Q: What is the target, and where does the binder sit?

A: It is a bacterial PaaI family thioesterase. A helical minibinder covers a largely nonpolar site formed by a target helix and neighbouring strands and loops. All structures and binding outcomes here are predictions, with no measurements behind them.

Q: Here is the target sequence: MLEKAVPIIEKTGVKIIGLKDRYAKIVMPFETNINHIGIMYGGSLFILAEFSGGVIYYVSFDSSKFFPIVKEVSIRYRRPAMTDVTLEVALEEEEVQEIQEAADREGKKDWVMDLELKDANGEVCSVVHGTWQLRKFPDKE

And the starting binder: SDYISEKAGEAMLNFLADEFVQLPTDEEQAEYKEQAAEKYKALYGEALKNAKTPDDYEVVGLYAFFAEFFKRVAELDRIMAQ

Predicted complex (target, then binder):
Amino acid sequence: MLEKAVPIIEKTGVKIIGLKDRYAKIVMPFETNINHIGIMYGGSLFILAEFSGGVIYYVSFDSSKFFPIVKEVSIRYRRPAMTDVTLEVALEEEEVQEIQEAADREGKKDWVMDLELKDANGEVCSVVHGTWQLRKFPDKE
Amino acid sequence: SDYISEKAGEAMLNFLADEFVQLPTDEEQAEYKEQAAEKYKALYGEALKNAKTPDDYEVVGLYAFFAEFFKRVAELDRIMAQ
Repeated sequence: MLEKAVPIIEKTGVKIIGLKDRYAKIVMPFETNINHIGIMYGGSLFILAEFSGGVIYYVSFDSSKFFPIVKEVSIRYRRPAMTDVTLEVALEEEEVQEIQEAADREGKKDWVMDLELKDANGEVCSVVHGTWQLRKFPDKE
Repeated sequence: SDYISEKAGEAMLNFLADEFVQLPTDEEQAEYKEQAAEKYKALYGEALKNAKTPDDYEVVGLYAFFAEFFKRVAELDRIMAQ
């Protein structure tokens, strides 16, 4: 089971190319994700979008206290992608503090992101609207 | 720094792929996450044995965290499966 889930993602060649506090940059390579008509698979673009929530969670929130859930990710494909595609994502410090405080107090808190997937020319090829949720681990006494 | 090692980035993406697996029941989800916890515990042990550089220890720390993470979320799934 585990091995089948991982090999598909590995074959895309997706990579994290920038990672720092509350910031991530991820690339989906073109050469390994070309369909039969010469454009990037839409599924590869969706993988890029979905992973952004998990990656930004890891560098933004206290992973000893909280875990993420993906609730909904919507992608609109506006233009064919014919190059590597990048996604940059960031959260503001105040936004992170507010989300964690609410999740700590109430057990969970949603956060929403609107993201742009850009080709190598800087052109937006797809747009994403997604809702993730920060959940608190149960306390151990 | 703004820089992440290639191995650490790969480890994180594999972790996220495991975290995103959707199965029909809480019991199946718990079993999958328990297997993932054992996988990362084994990767932790192997990585620790071979670690020499700061980048190597970054990966060791990630695997230790991933193992504990899946153990804890599997426990939650087991509660929900009752």

Each step mutates the baseline, the best binder so far. Does E10->Q + L76->Y weaken binding?

A: No, it is predicted to strengthen it greatly, and both mutations are kept. On binder helix 3, Y76 retains leucine's contacts with target F67 and P138 and trades F137 for R135, whose long side chain may suit an aromatic neighbour. On helix 1, position 10 had no steady partner and now meets target E10, perhaps because like charges no longer repel. Either mutation could be responsible.

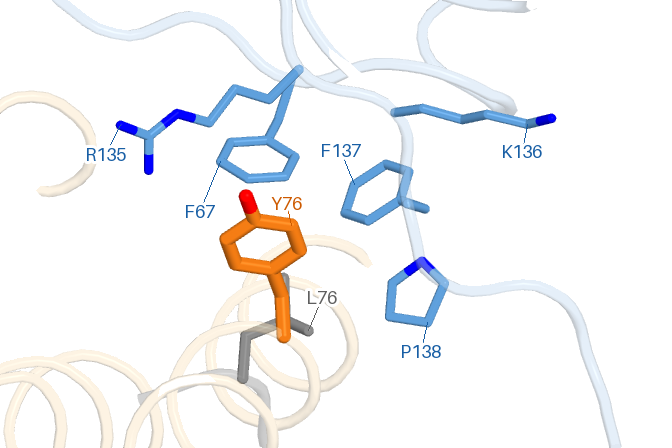
L76->Y near target F67, R135 and P138, with the old side chain gray, the new one orange and target residues blue. In every panel, a dashed line is a polar contact in that particular model; some don't hold up in repeat predictions, and the text doesn't count them.

Q: Summarise what L16->V does to binding.

A: Predicted binding is enhanced, so V16 joins the baseline. Both side chains reach from helix 1 to target F51, G54 and V55. Binder F20 gains target I69 and W132, and binder F69 gains target Y57, suggesting that the shorter valine lets its neighbours settle closer.

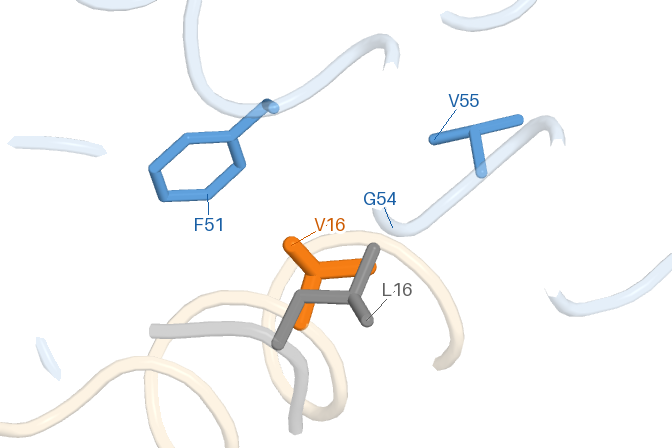
L16->V beside target F51, G54 and V55.

Q: With E19->M, would the binder hold on more firmly?

A: Yes, more firmly in the model, and M19 is carried forward. This helix 1 position rests on target P68 either way, but nonpolar methionine probably suits the proline ring better than a charge does. Binder F20 adds target G53, while binder Q22 loses its hydrogen bond to the target's V70 backbone.

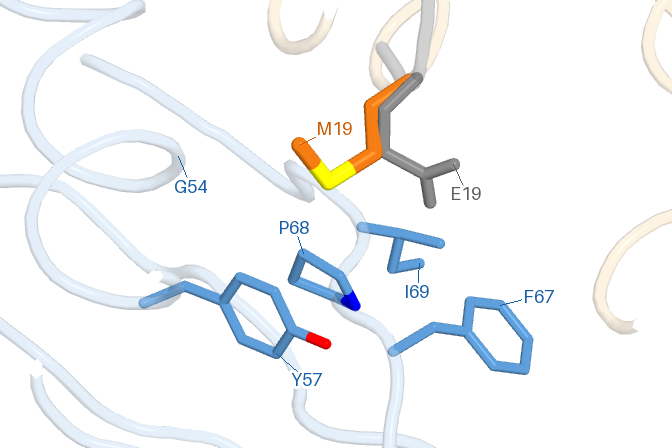
E19->M near target Y57, F67 and P68.

Q: What's the verdict on F15->E + Y76->N?

A: Unfavourable, with much weaker predicted binding, so the baseline stands. On helix 1, F15 only grazes target Y58, whereas glutamate lies against it and forms a hydrogen bond. N76 keeps target F67 and P138 but loses R135. Removing either aromatic ring, or bringing in a charge, could outweigh the new bond.

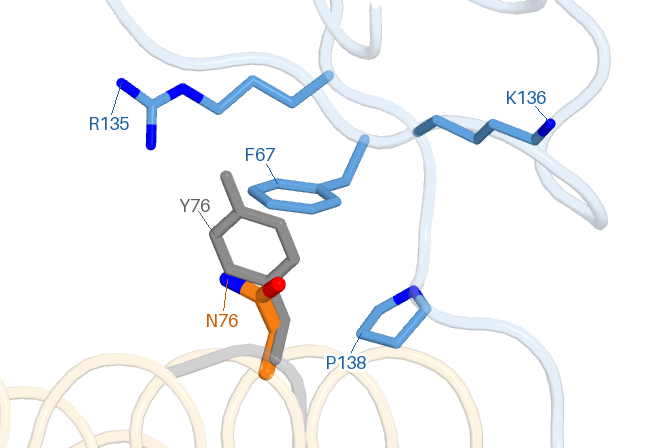
Y76->N near target F67, R135 and P138.

Q: Does V16->E weaken binding?

A: Yes, the predicted loss is large, and valine stays. Glutamate still touches target F51 and G54 and adds a hydrogen bond to the V55 backbone. That probably cannot repay the cost of stripping water from a charge in such a nonpolar spot.

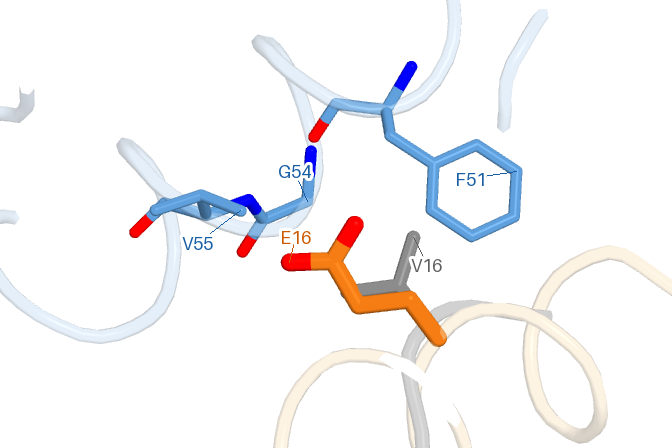
V16->E beside target F51, G54 and V55.

Q: Sum up the effect of M12->I + A42->Q.

A: Computed binding is enhanced, and both enter the baseline. On helix 1, I12 keeps methionine's contacts with target I16 and Y58 but gives up L19. On helix 2, A42 rests against target L2, which glutamine only brushes. Binder D2 gains target G18, and binder F15 gains target Y57. The stiffer, branched isoleucine may seat the helix better, though the two mutations' effects cannot be separated.

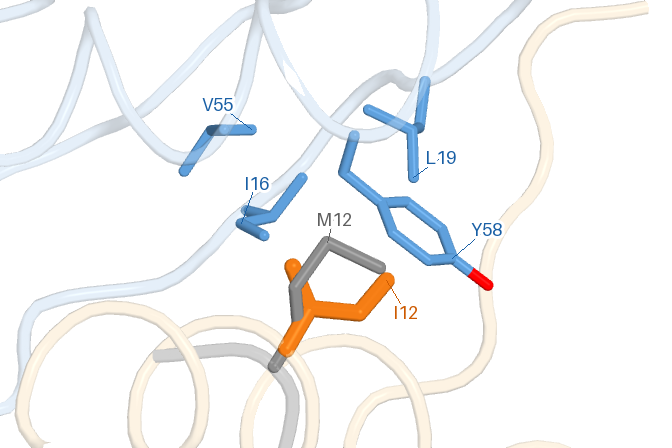
M12->I among target I16, L19, V55 and Y58.

Q: Would Q10->K + M19->Y give a firmer hold?

A: No, a far looser one is expected, so neither is kept. Position 10 stays peripheral, skimming target E10 instead of V14. Where M19 touches target Y57 and P68, tyrosine keeps only P68, adding a hydrogen bond to its backbone. Binder F15 also loses target Y57. The rigid ring may fit poorly, but lysine could contribute too.

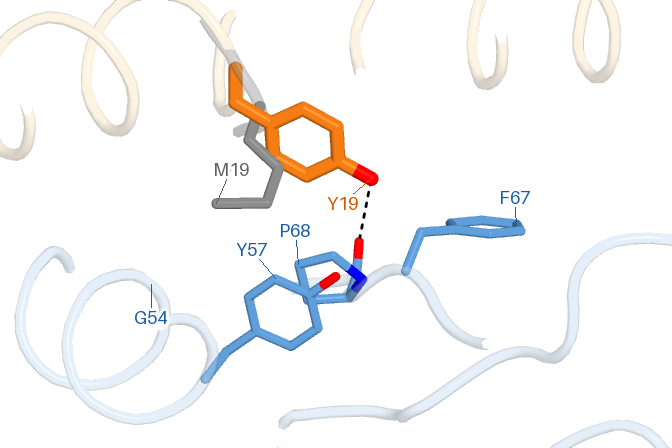
M19->Y near target Y57, F67 and P68.

Q: What's the verdict on S1->A + R72->Y?

A: Unfavourable: predicted binding weakens, and the baseline holds. The binder's first residue only skirts target L19 and K20 in either form. On helix 3, tyrosine keeps target F137 and adds K140, but loses arginine's hydrogen bond to the target's S64 backbone. The salt bridge from binder E6 to target K15 also disappears. These polar losses may explain the decline.

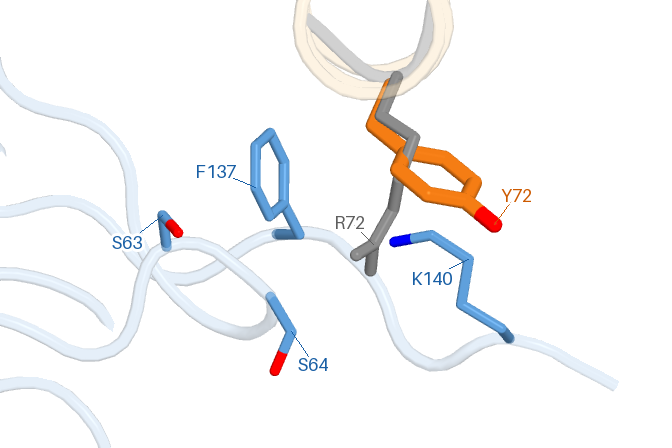
R72->Y near target S64, F137 and K140.

Q: Does L23->G weaken binding?

A: Yes, in the prediction it does, so leucine stays. Neither residue in this binder loop has a lasting target contact, so the contacts don't explain it. Glycine might make the loop after helix 1 too flexible.

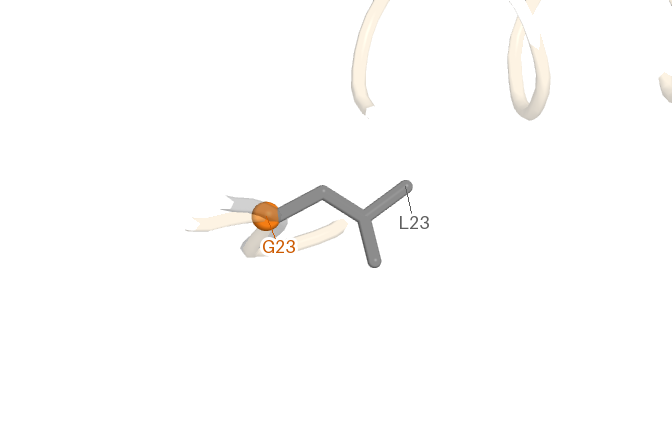
L23->G, with no target residue close enough to draw.

Q: Summarise the consequence of F20->V.

A: Modelled binding is reduced, and F20 remains. From helix 1, its ring reaches target G53, G54, P68, I69, V70 and W132. Valine meets only target E50 and V70, and is probably too short to fill the space beside the glycines.

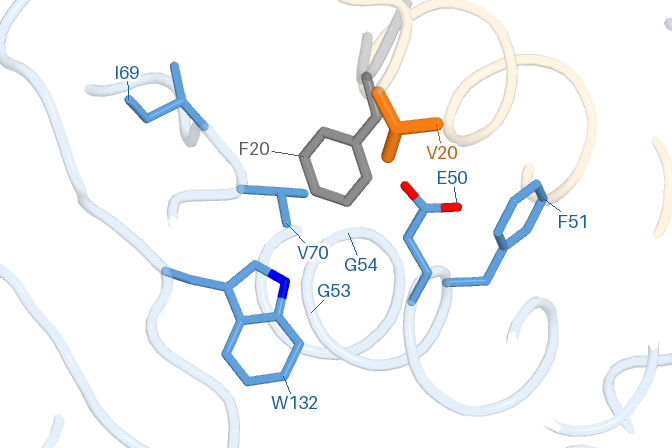
F20->V among target E50, G53, G54, V70 and W132.

Q: With F20->M + E75->K, would the binder grip more firmly?

A: No, less firmly by prediction, and both are dropped. Methionine exchanges the ring's partners for target E50 and F51. Position 75, on helix 3, has no steady target contact with either charge. That points toward the lost ring, although a longer-range charge effect is possible.

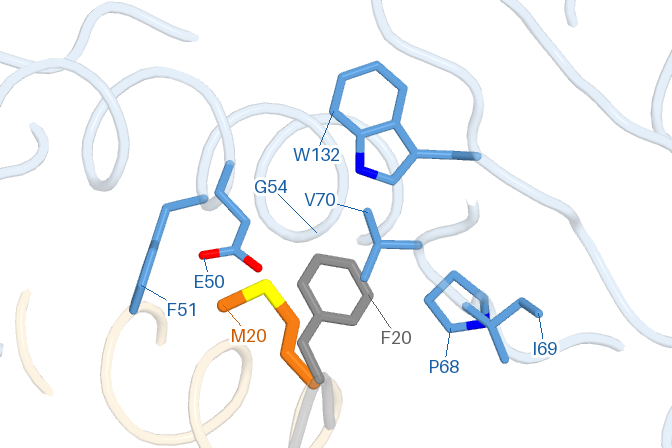
F20->M among target E50, F51, G54 and W132.

Q: And the verdict on A17->Q?

A: Neutral. Predicted binding is about the same, and alanine stays. Glutamine keeps this helix 1 position's contact with target F51 and extends to I9, with no evident benefit.

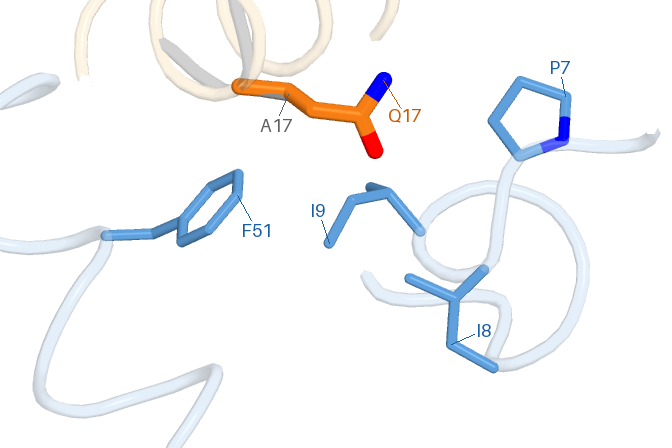
A17->Q near target I9 and F51.

Q: Does F20->L weaken binding?

A: Yes, it is predicted to, so the baseline is unchanged. Leucine keeps target V70 but shifts to E50 and F51, leaving the ring's other partners. Being hydrophobic seems insufficient here without phenylalanine's flat shape and reach.

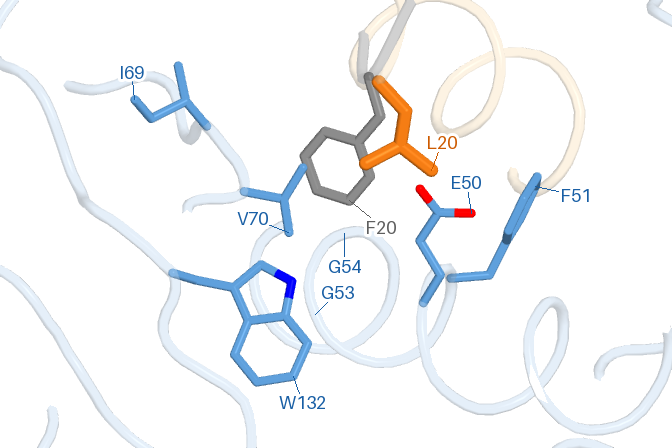
F20->L among target E50, F51, V70 and W132.

Q: Sum up V16->M + Y76->W.

A: Computed binding is sharply reduced, and neither is adopted. Methionine keeps target G54 but loses valine's contacts with F51 and V55. Tryptophan meets target F67, R135 and P138, just as tyrosine does. The lost contacts suggest that methionine is too long, but the bulkier ring may also matter.

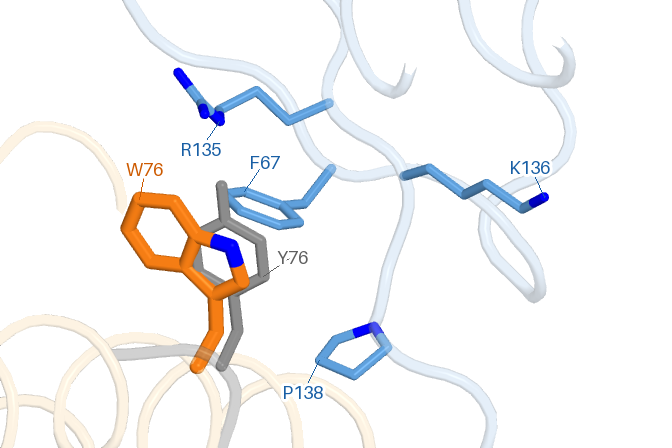
Y76->W near target F67, R135 and P138.

Q: Would N14->E + V16->T make the hold firmer?

A: No, it is modelled as about equally firm, so the baseline stays. On helix 1, N14 has no regular partner, while glutamate reaches target V6 and I9. Threonine keeps target F51 and G54 but loses V55. Its valine-like shape may be why it is tolerated.

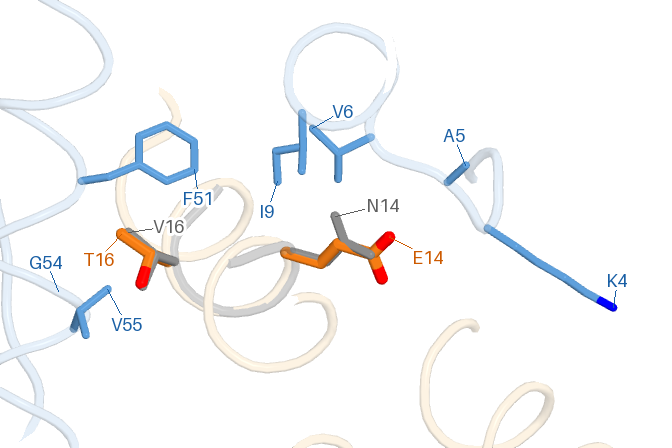
N14->E + V16->T near target V6, I9, F51, G54 and V55.

Q: What's the verdict on N14->E alone?

A: Neutral, with predicted binding essentially unchanged, and asparagine stays. Glutamate again adds contacts with target V6 and I9 to no clear advantage. It is therefore unlikely to be masking a large threonine penalty in the previous step.

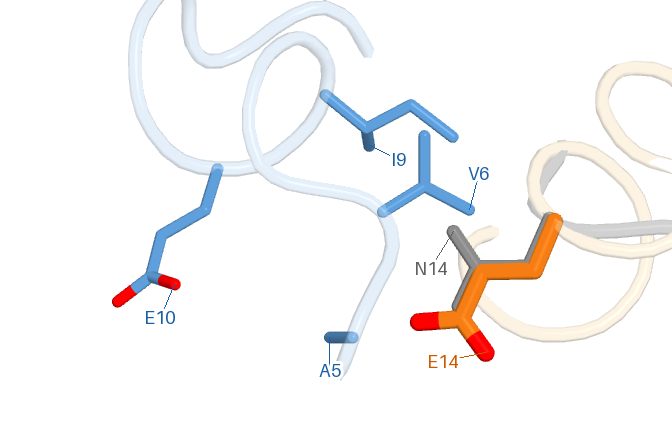
N14->E near target V6, I9 and E10.

Q: Which design is best overall?

A: The baseline reached at the sixth step, carrying E10->Q + M12->I + L16->V + E19->M + A42->Q + L76->Y. It is predicted to bind far better than the start, and its interface is modelled with confidence.

Its sequence is: SDYISEKAGQAILNFVADMFVQLPTDEEQAEYKEQAAEKYKQLYGEALKNAKTPDDYEVVGLYAFFAEFFKRVAEYDRIMAQ

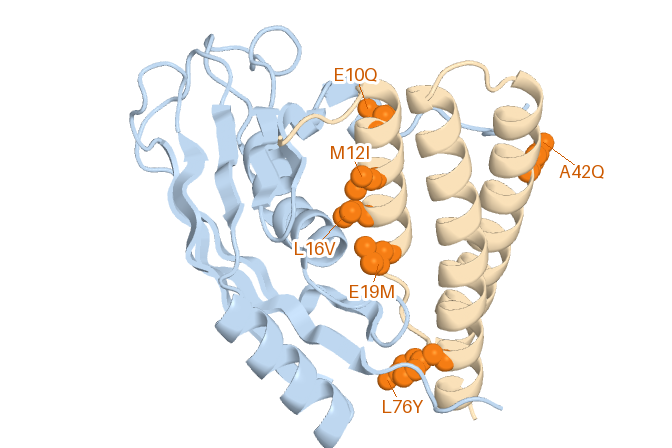
The final complex, with the target pale blue, the binder pale orange and side chains that differ from the start as orange spheres.

Q: So what does this target want from a binder?

A: On binder helix 1, the predictions favour nonpolar side chains of the appropriate shape: compact valine at 16 against target F51, G54 and V55, methionine at 19 on target Y57 and P68, and phenylalanine at 20 beside target G53, G54 and W132. Isoleucine at 12 and, on helix 3, tyrosine at 76 also look favourable, though only paired mutations support them.

Binder F65, F69 and V73 extend the packing across target Y57, Y58, F67 and F137. Polar links run from binder E6 to target K15 and from binder R72 to the target's S64 backbone.

The predictions disfavour glutamate at binder position 16 or 19, smaller nonaromatic residues at 20 and glycine at 23. They also argue against trading a close nonpolar fit for an extra hydrogen bond.